User: Here is a nanobody designed against SlyA, a transcriptional regulator from Bacillota.

Target: MEEKVLIGFLIKQIHIAFETRCHKNLQRYNLTPSQMDVLLYLKKHEEDTLTQRDLETGLTLKNPTVTGLLNRLEEKGFITREQNLNDKRSKFIKMTDKSERVLEDAYLYIQELDAKMLNGISEEEQEQLFKHIYKILDNLK

Starting design: QVQLQESGGGLVQAGGSLRLSCAASGSIRGIKNYGWYRQAPGKQREFVAISLKLSTRYAGSVKGRFTISRDNAKNTVYLQMNSLEPEDTAVYYCNVFLEFGLYWGQGTQVTVSA

How does it sit?

Model: It lies mainly along a target helix. Numbering each chain sequentially, rather than by an antibody scheme, the binder's CDR2 covers target residues Asp97 to Leu108, CDR1 reaches Lys43 through Asp48, and CDR3 touches Lys44, Tyr107 and Gln111. All structures and binding changes here are computed predictions, not measurements.

User: Trial 1 changes binder Arg29 to Trp, Asn33 to Phe and Phe97 to Trp. Arg29 forms a salt bridge with target Asp48, and the other two rest on Tyr107. What happens?

Model: The design is predicted to bind worse, and its placement is uncertain. Losing a charge pair while crowding target Tyr107 may be responsible. The start remains the current lead.

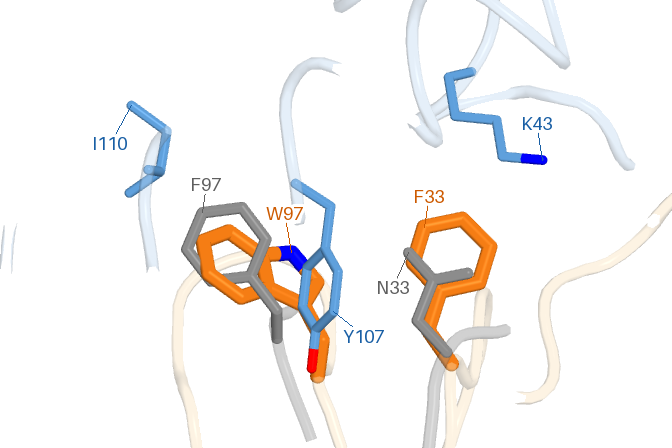
Phe97 to Trp and Asn33 to Phe near target Lys43, Tyr107 and Ile110, with old side chains gray, new ones orange and target residues blue. Throughout, dashed lines are the polar contacts of just the one model drawn; the text goes by what most predictions agree on, which may be fewer bonds.

User: Trial 2 makes Ile50 to Arg, Lys53 to Asn and Leu102 to Lys. Ile50 packs against target Tyr107 and Leu108, Lys53 pairs with Glu46 and Glu100, and Leu102 grazes Gln111 and Asp114.

Model: The modelled interaction gets much weaker, with no reliable pose. Asn cannot form salt bridges, and Arg puts charge against a hydrophobic patch, so either could contribute.

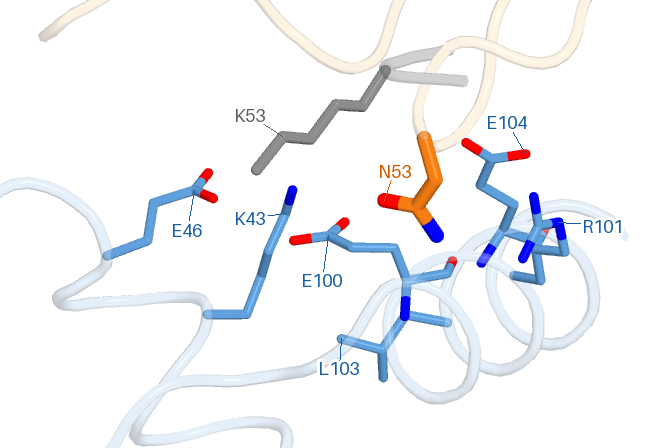
Lys53 to Asn, overlaid on the earlier pose, near target Glu46, Glu100 and Glu104.

User: What about trial 3, Arg29 to Leu and Leu54 to Ser? Arg29 pairs with target Asp48, while Leu54 lies against Asp97, Glu100, Arg101 and Glu104.

Model: This is predicted to destabilize the complex, and the docking is doubtful. Ser is probably too small to cover the carbon stretches of those charged side chains, though a salt bridge is removed too.

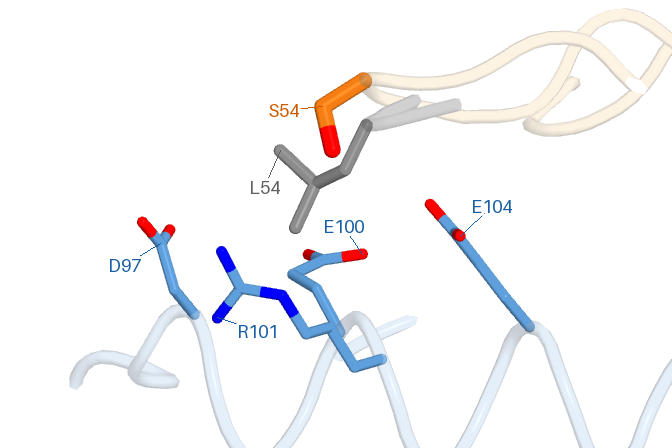
Leu54 to Ser, overlaid on the earlier pose, among target Asp97, Glu100, Arg101 and Glu104.

User: Trial 4 has Ser55 to Asn, Asn95 to Ile and Phe100 to Ser. Ser55 hydrogen-bonds to target Glu104, Asn95 to Gln111, and Phe100 brushes Leu40.

Model: Predicted binding is far worse, without a trustworthy pose. Ile's side chain cannot hydrogen-bond, and Asn may fit target Glu104 less well than a short hydroxyl.

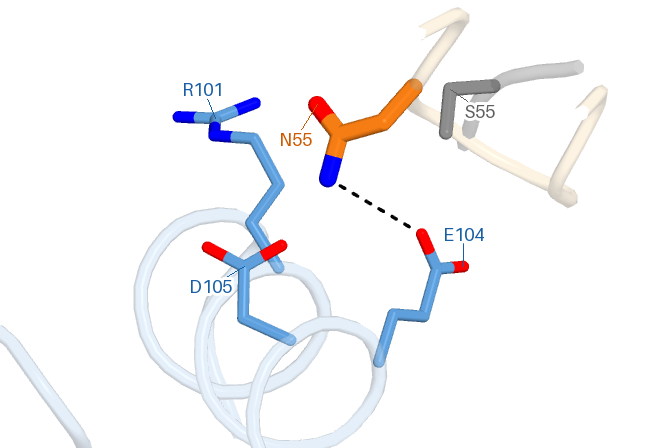
Ser55 to Asn beside target Arg101, Glu104 and Asp105.

User: Trial 5 makes Gly30 to Arg, Lys32 to Leu and Asn33 to Ser. Gly30 scarcely meets target Glu47, Lys32 pairs with it and touches Lys43 and Glu46, and Asn33 rests on Tyr107.

Model: The modelled interaction gets much stronger, making this the current lead. Arg30 forms a salt bridge with target Glu46, Leu32 packs against Tyr107, and Ser33 hydrogen-bonds to Gln111. Binder Tyr37 loses its bond to Gln111 and Lys53 its pairing with Glu100, but the better-matched CDR1 seems to outweigh that. No single replacement can be credited.

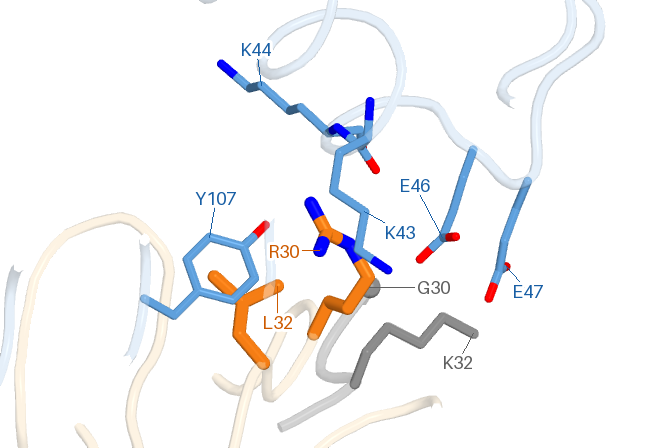
Lys32 to Leu and Gly30 to Arg near target Lys43, Glu46, Glu47 and Tyr107.

User: Trial 6 tries Leu32 to Ile, Leu52 to Arg and Leu54 to Ile. Leu32 touches target Tyr107, Leu52 covers Glu104, Tyr107 and Leu108, and Leu54 meets Glu100, Arg101 and Glu104.

Model: It is predicted to bind far worse, and no dependable pose emerges. Arg may suit the largely hydrophobic patch poorly, and Ile's earlier branch could disturb packing.

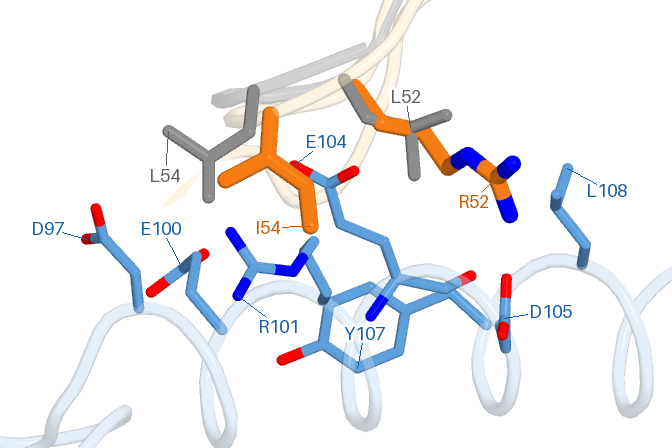
Leu54 to Ile and Leu52 to Arg, overlaid on the earlier pose, near target Glu104, Tyr107 and Leu108.

User: Trial 7 makes Leu32 to Glu, Leu52 to Phe and Ser55 to Thr. Both leucines touch target Tyr107, Leu52 also meets Glu104 and Leu108, and Ser55 hydrogen-bonds to Glu104.

Model: Together they are predicted to stabilize the complex, and this becomes the current lead. Glu32 still touches target Tyr107 and pairs with Lys43, despite like charges at nearby Glu46 and Glu100. Phe52 and Thr55 preserve their predecessors' contacts, and binder Phe100 now reaches Tyr107. The new salt bridge and aromatic packing plausibly help.

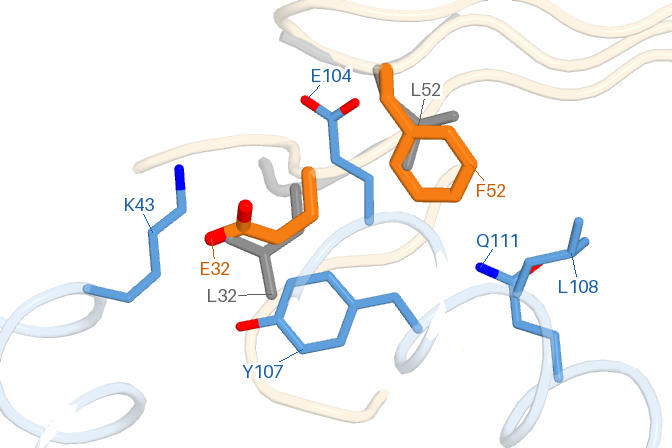
Leu52 to Phe and Leu32 to Glu near target Lys43, Tyr107 and Leu108.

User: Trial 8 has Arg29 to Ile, Thr55 to Ile and Arg57 to Lys. Arg29 now only skims target Lys44, Thr55 bonds to Glu104, and Arg57 pairs with Asp105.

Model: The modelled interaction weakens sharply. Ile29 makes no lasting contact, Ile55 keeps the backbone bond to target Glu104 but lacks the hydroxyl, and Lys57 lies on Leu108 without pairing with Asp105. Losing those polar links probably matters.

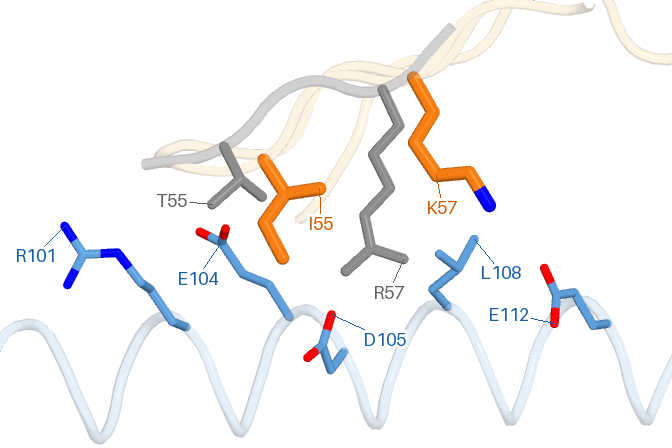
Thr55 to Ile and Arg57 to Lys near target Glu104, Asp105 and Leu108.

User: And trial 9, Ile50 to Asp with Leu54 to Phe? Ile50 lightly touches target Leu108 and Gln111, and Leu54 sits against Asp97, Glu100 and Arg101.

Model: Predicted binding is much worse, and the pose is unreliable. A carboxylate beside target Leu108 could be costly, as could the bulkier ring.

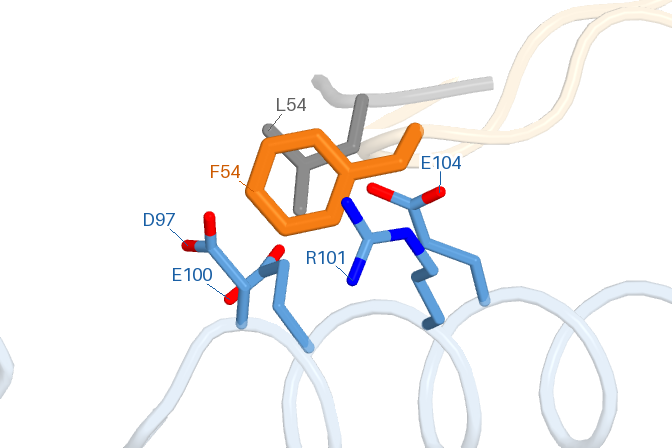
Leu54 to Phe, overlaid on the earlier pose, near target Asp97, Glu100 and Arg101.

User: Trial 10 combines Leu54 to His with Phe97 to Met. Leu54 has those same neighbors, and Phe97 packs against target Tyr107 and Gln111.

Model: The pair is predicted to destabilize the complex greatly. Met97 keeps both partners, but His54 has no stable contact, and binder Lys53 loses its hold on target Glu100 and Glu104. This suggests that CDR2 loosens.

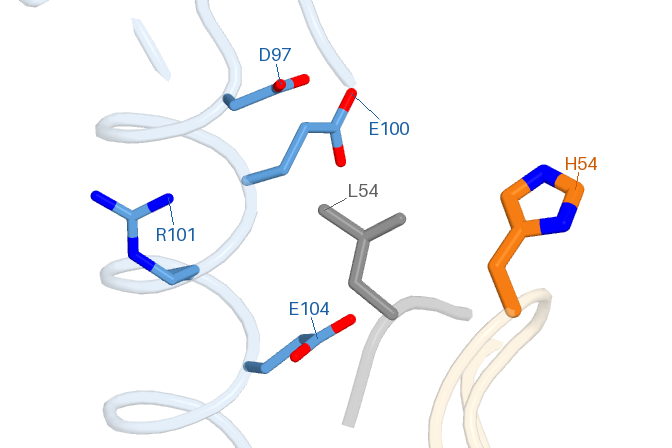
Leu54 to His near target Asp97, Glu100, Arg101 and Glu104.

User: Trial 11 makes Arg30 to His, Leu54 to Trp and Phe97 to Tyr. Arg30 pairs with target Glu46 and Glu47, and the others sit as just described.

Model: The modelled interaction is far weaker. Trp54 keeps Leu's contacts, but His30 forms no salt bridges, Tyr97 leaves target Gln111, and binder Lys53 separates from Glu46 and Glu100. The lost charge pairs are a likely cause.

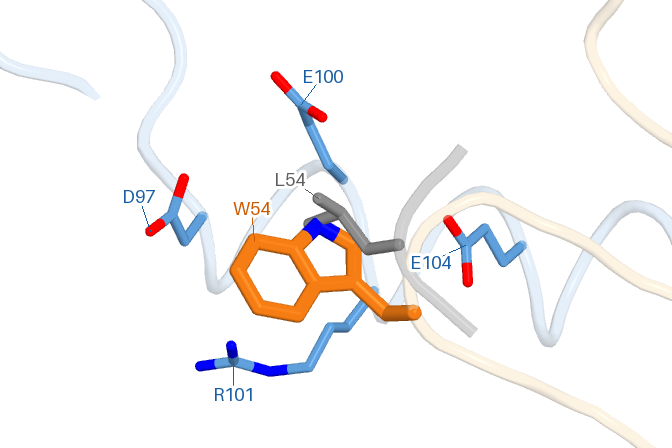
Leu54 to Trp among target Asp97, Glu100, Arg101 and Glu104.

User: Trial 12 has Phe52 to Thr and Thr55 to Leu. Phe52 covers target Glu104, Tyr107 and Leu108, and Thr55 hydrogen-bonds to Glu104.

Model: It is predicted to bind much worse, with its position in doubt. Thr52 probably leaves the patch underfilled, and Leu55 offers no hydroxyl.

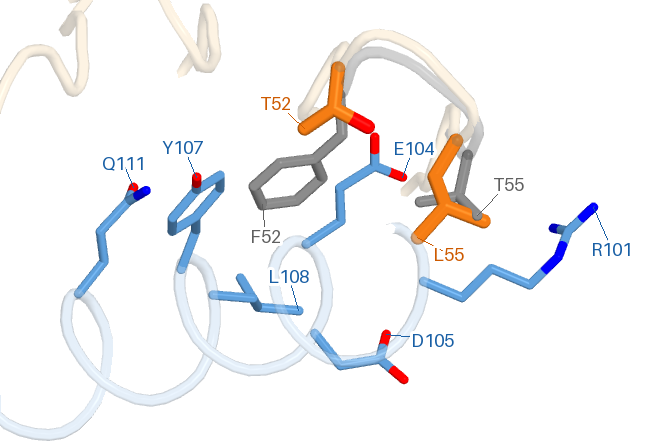
Phe52 to Thr and Thr55 to Leu near target Glu104, Tyr107 and Leu108.

User: Trial 13 tries Arg30 to Ile, Leu54 to Phe and Thr55 to Gly. These residues meet target Glu46 and Glu47, Asp97 through Glu104, and Glu104, respectively.

Model: A large destabilization is predicted. Phe54 keeps Leu's contacts, so a ring can fit there. Ile30 touches target Glu46 without a salt bridge, and Gly55 retains only the backbone bond to Glu104, so missing polar contacts may explain the decline.

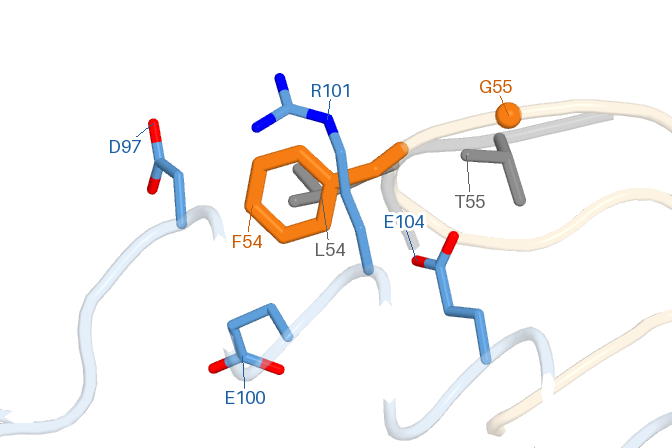
Leu54 to Phe and Thr55 to Gly near target Glu100, Arg101 and Glu104.

User: Trial 14 makes Ile28 to Thr and Leu98 to Lys. Neither residue touches the target consistently.

Model: The design is predicted to bind better and becomes the current lead. Neither new residue makes steady contact either. Binder Ile50 settles against target Leu108, while Arg30 stops packing against Glu46. The contacts do not explain the gain.

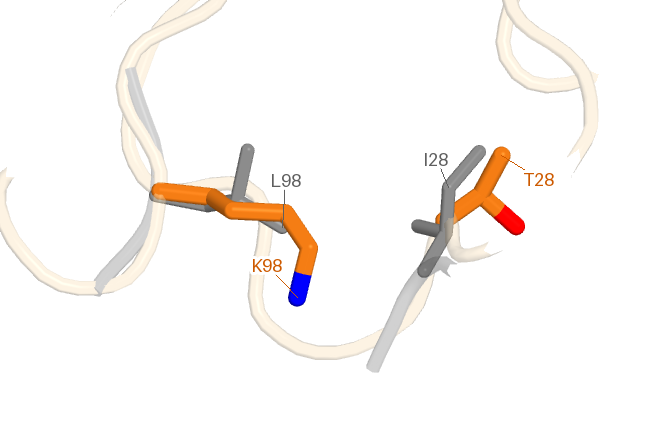
Ile28 to Thr and Leu98 to Lys, with no target residue close enough to draw.

User: Trial 15 pairs Lys53 to Asn with Leu102 to Ser. Lys53 lies against target Glu100 and bonds through its backbone to Glu104, and Leu102 rests on Gln111.

Model: The modelled interaction gets much weaker. Asn53 only grazes target Glu104, Ser102 only grazes Tyr107, and binder Glu32 loses Lys43 and Tyr107. The shorter side chains may let the binder shift.

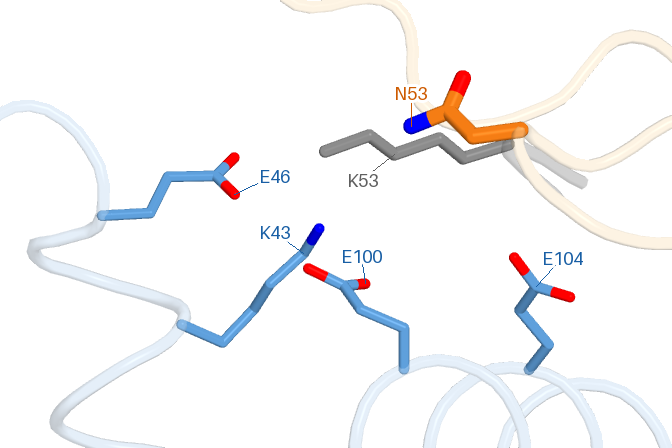
Lys53 to Asn near target Lys43, Glu46, Glu100 and Glu104.

User: Trial 16 has Lys53 to Arg, Leu54 to Asp and Leu102 to Ile. Lys53 and Leu102 sit as before, and Leu54 touches target Asp97, Glu100 and Arg101.

Model: Predicted binding is far worse, with no convincing pose. Asp54 would face acidic target residues, making repulsion plausible, although the other replacements may contribute.

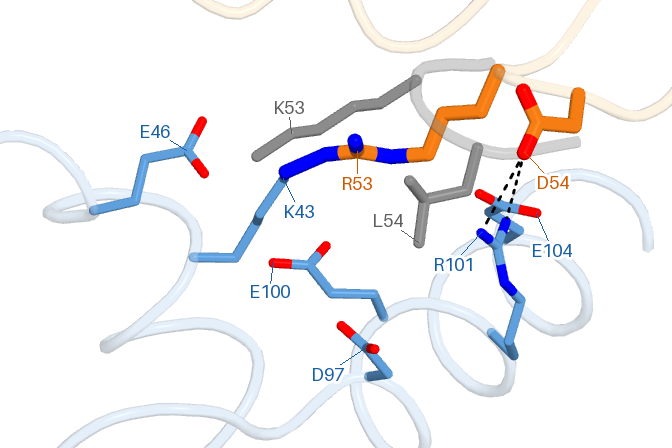
Lys53 to Arg and Leu54 to Asp, near target Asp97, Glu100 and Glu104.

User: Trial 17 makes Ile50 to Trp, Phe100 to Leu and Leu102 to Thr. They currently pack against target Leu108, Tyr107 and Gln111, respectively.

Model: These are predicted to destabilize the complex severely, leaving its geometry uncertain. Trp may be too bulky, while the smaller CDR3 residues may cover the helix less well.

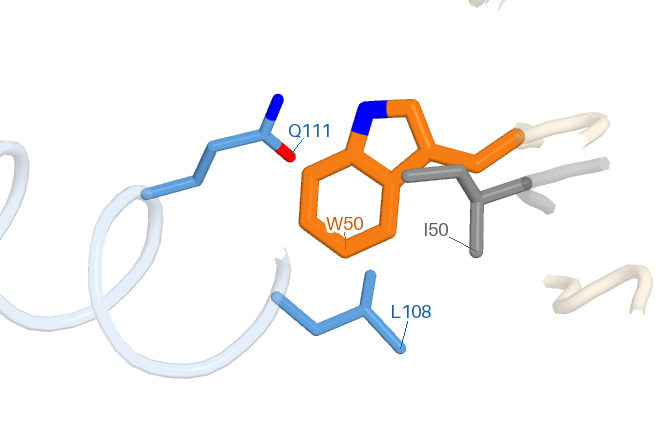
Ile50 to Trp beside target Leu108 and Gln111.

User: Which design is best overall?

Model: The one from trial 14, which also carries the replacements from trials 5 and 7. It is predicted to bind far better than the start, with a confidently modelled interface.

Final design: QVQLQESGGGLVQAGGSLRLSCAASGSTRRIESYGWYRQAPGKQREFVAISFKLTTRYAGSVKGRFTISRDNAKNTVYLQMNSLEPEDTAVYYCNVFKEFGLYWGQGTQVTVSA

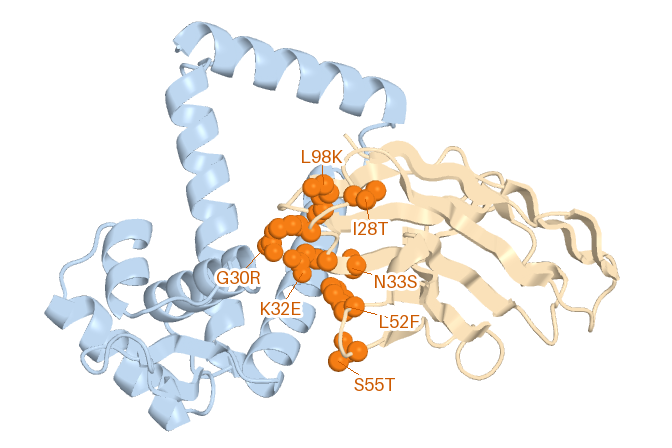
The final complex, target pale blue and binder pale orange, with side chains that differ from the start as orange spheres.

User: What does this target want from a binder?

Model: The predictions favor hydrophobic cover over target Tyr107, Leu108 and Gln111, supplied by binder Ile50, Phe52, Phe97, Phe100 and Leu102. Target Glu104 anchors CDR2 through hydrogen bonds to the backbone of binder residues 53 to 55 and a small hydroxyl side chain at 55. Binder Lys53 and Leu54 pack against target Glu100, and every trial changing either weakens modelled binding.

Around that core, they favor matched polar partners: binder Glu32 with target Lys43, Ser33 with Gln111, Arg57 with Asp105 and Arg45 with Glu123. Binder Arg30 stays by the acidic loop, finally bonding to the backbone of target Lys44.

They argue against charge at binder positions 50 and 52, small or acidic residues at 54, and losing the hydroxyl at 55. Because replacements always come in groups, each of these preferences is an inference.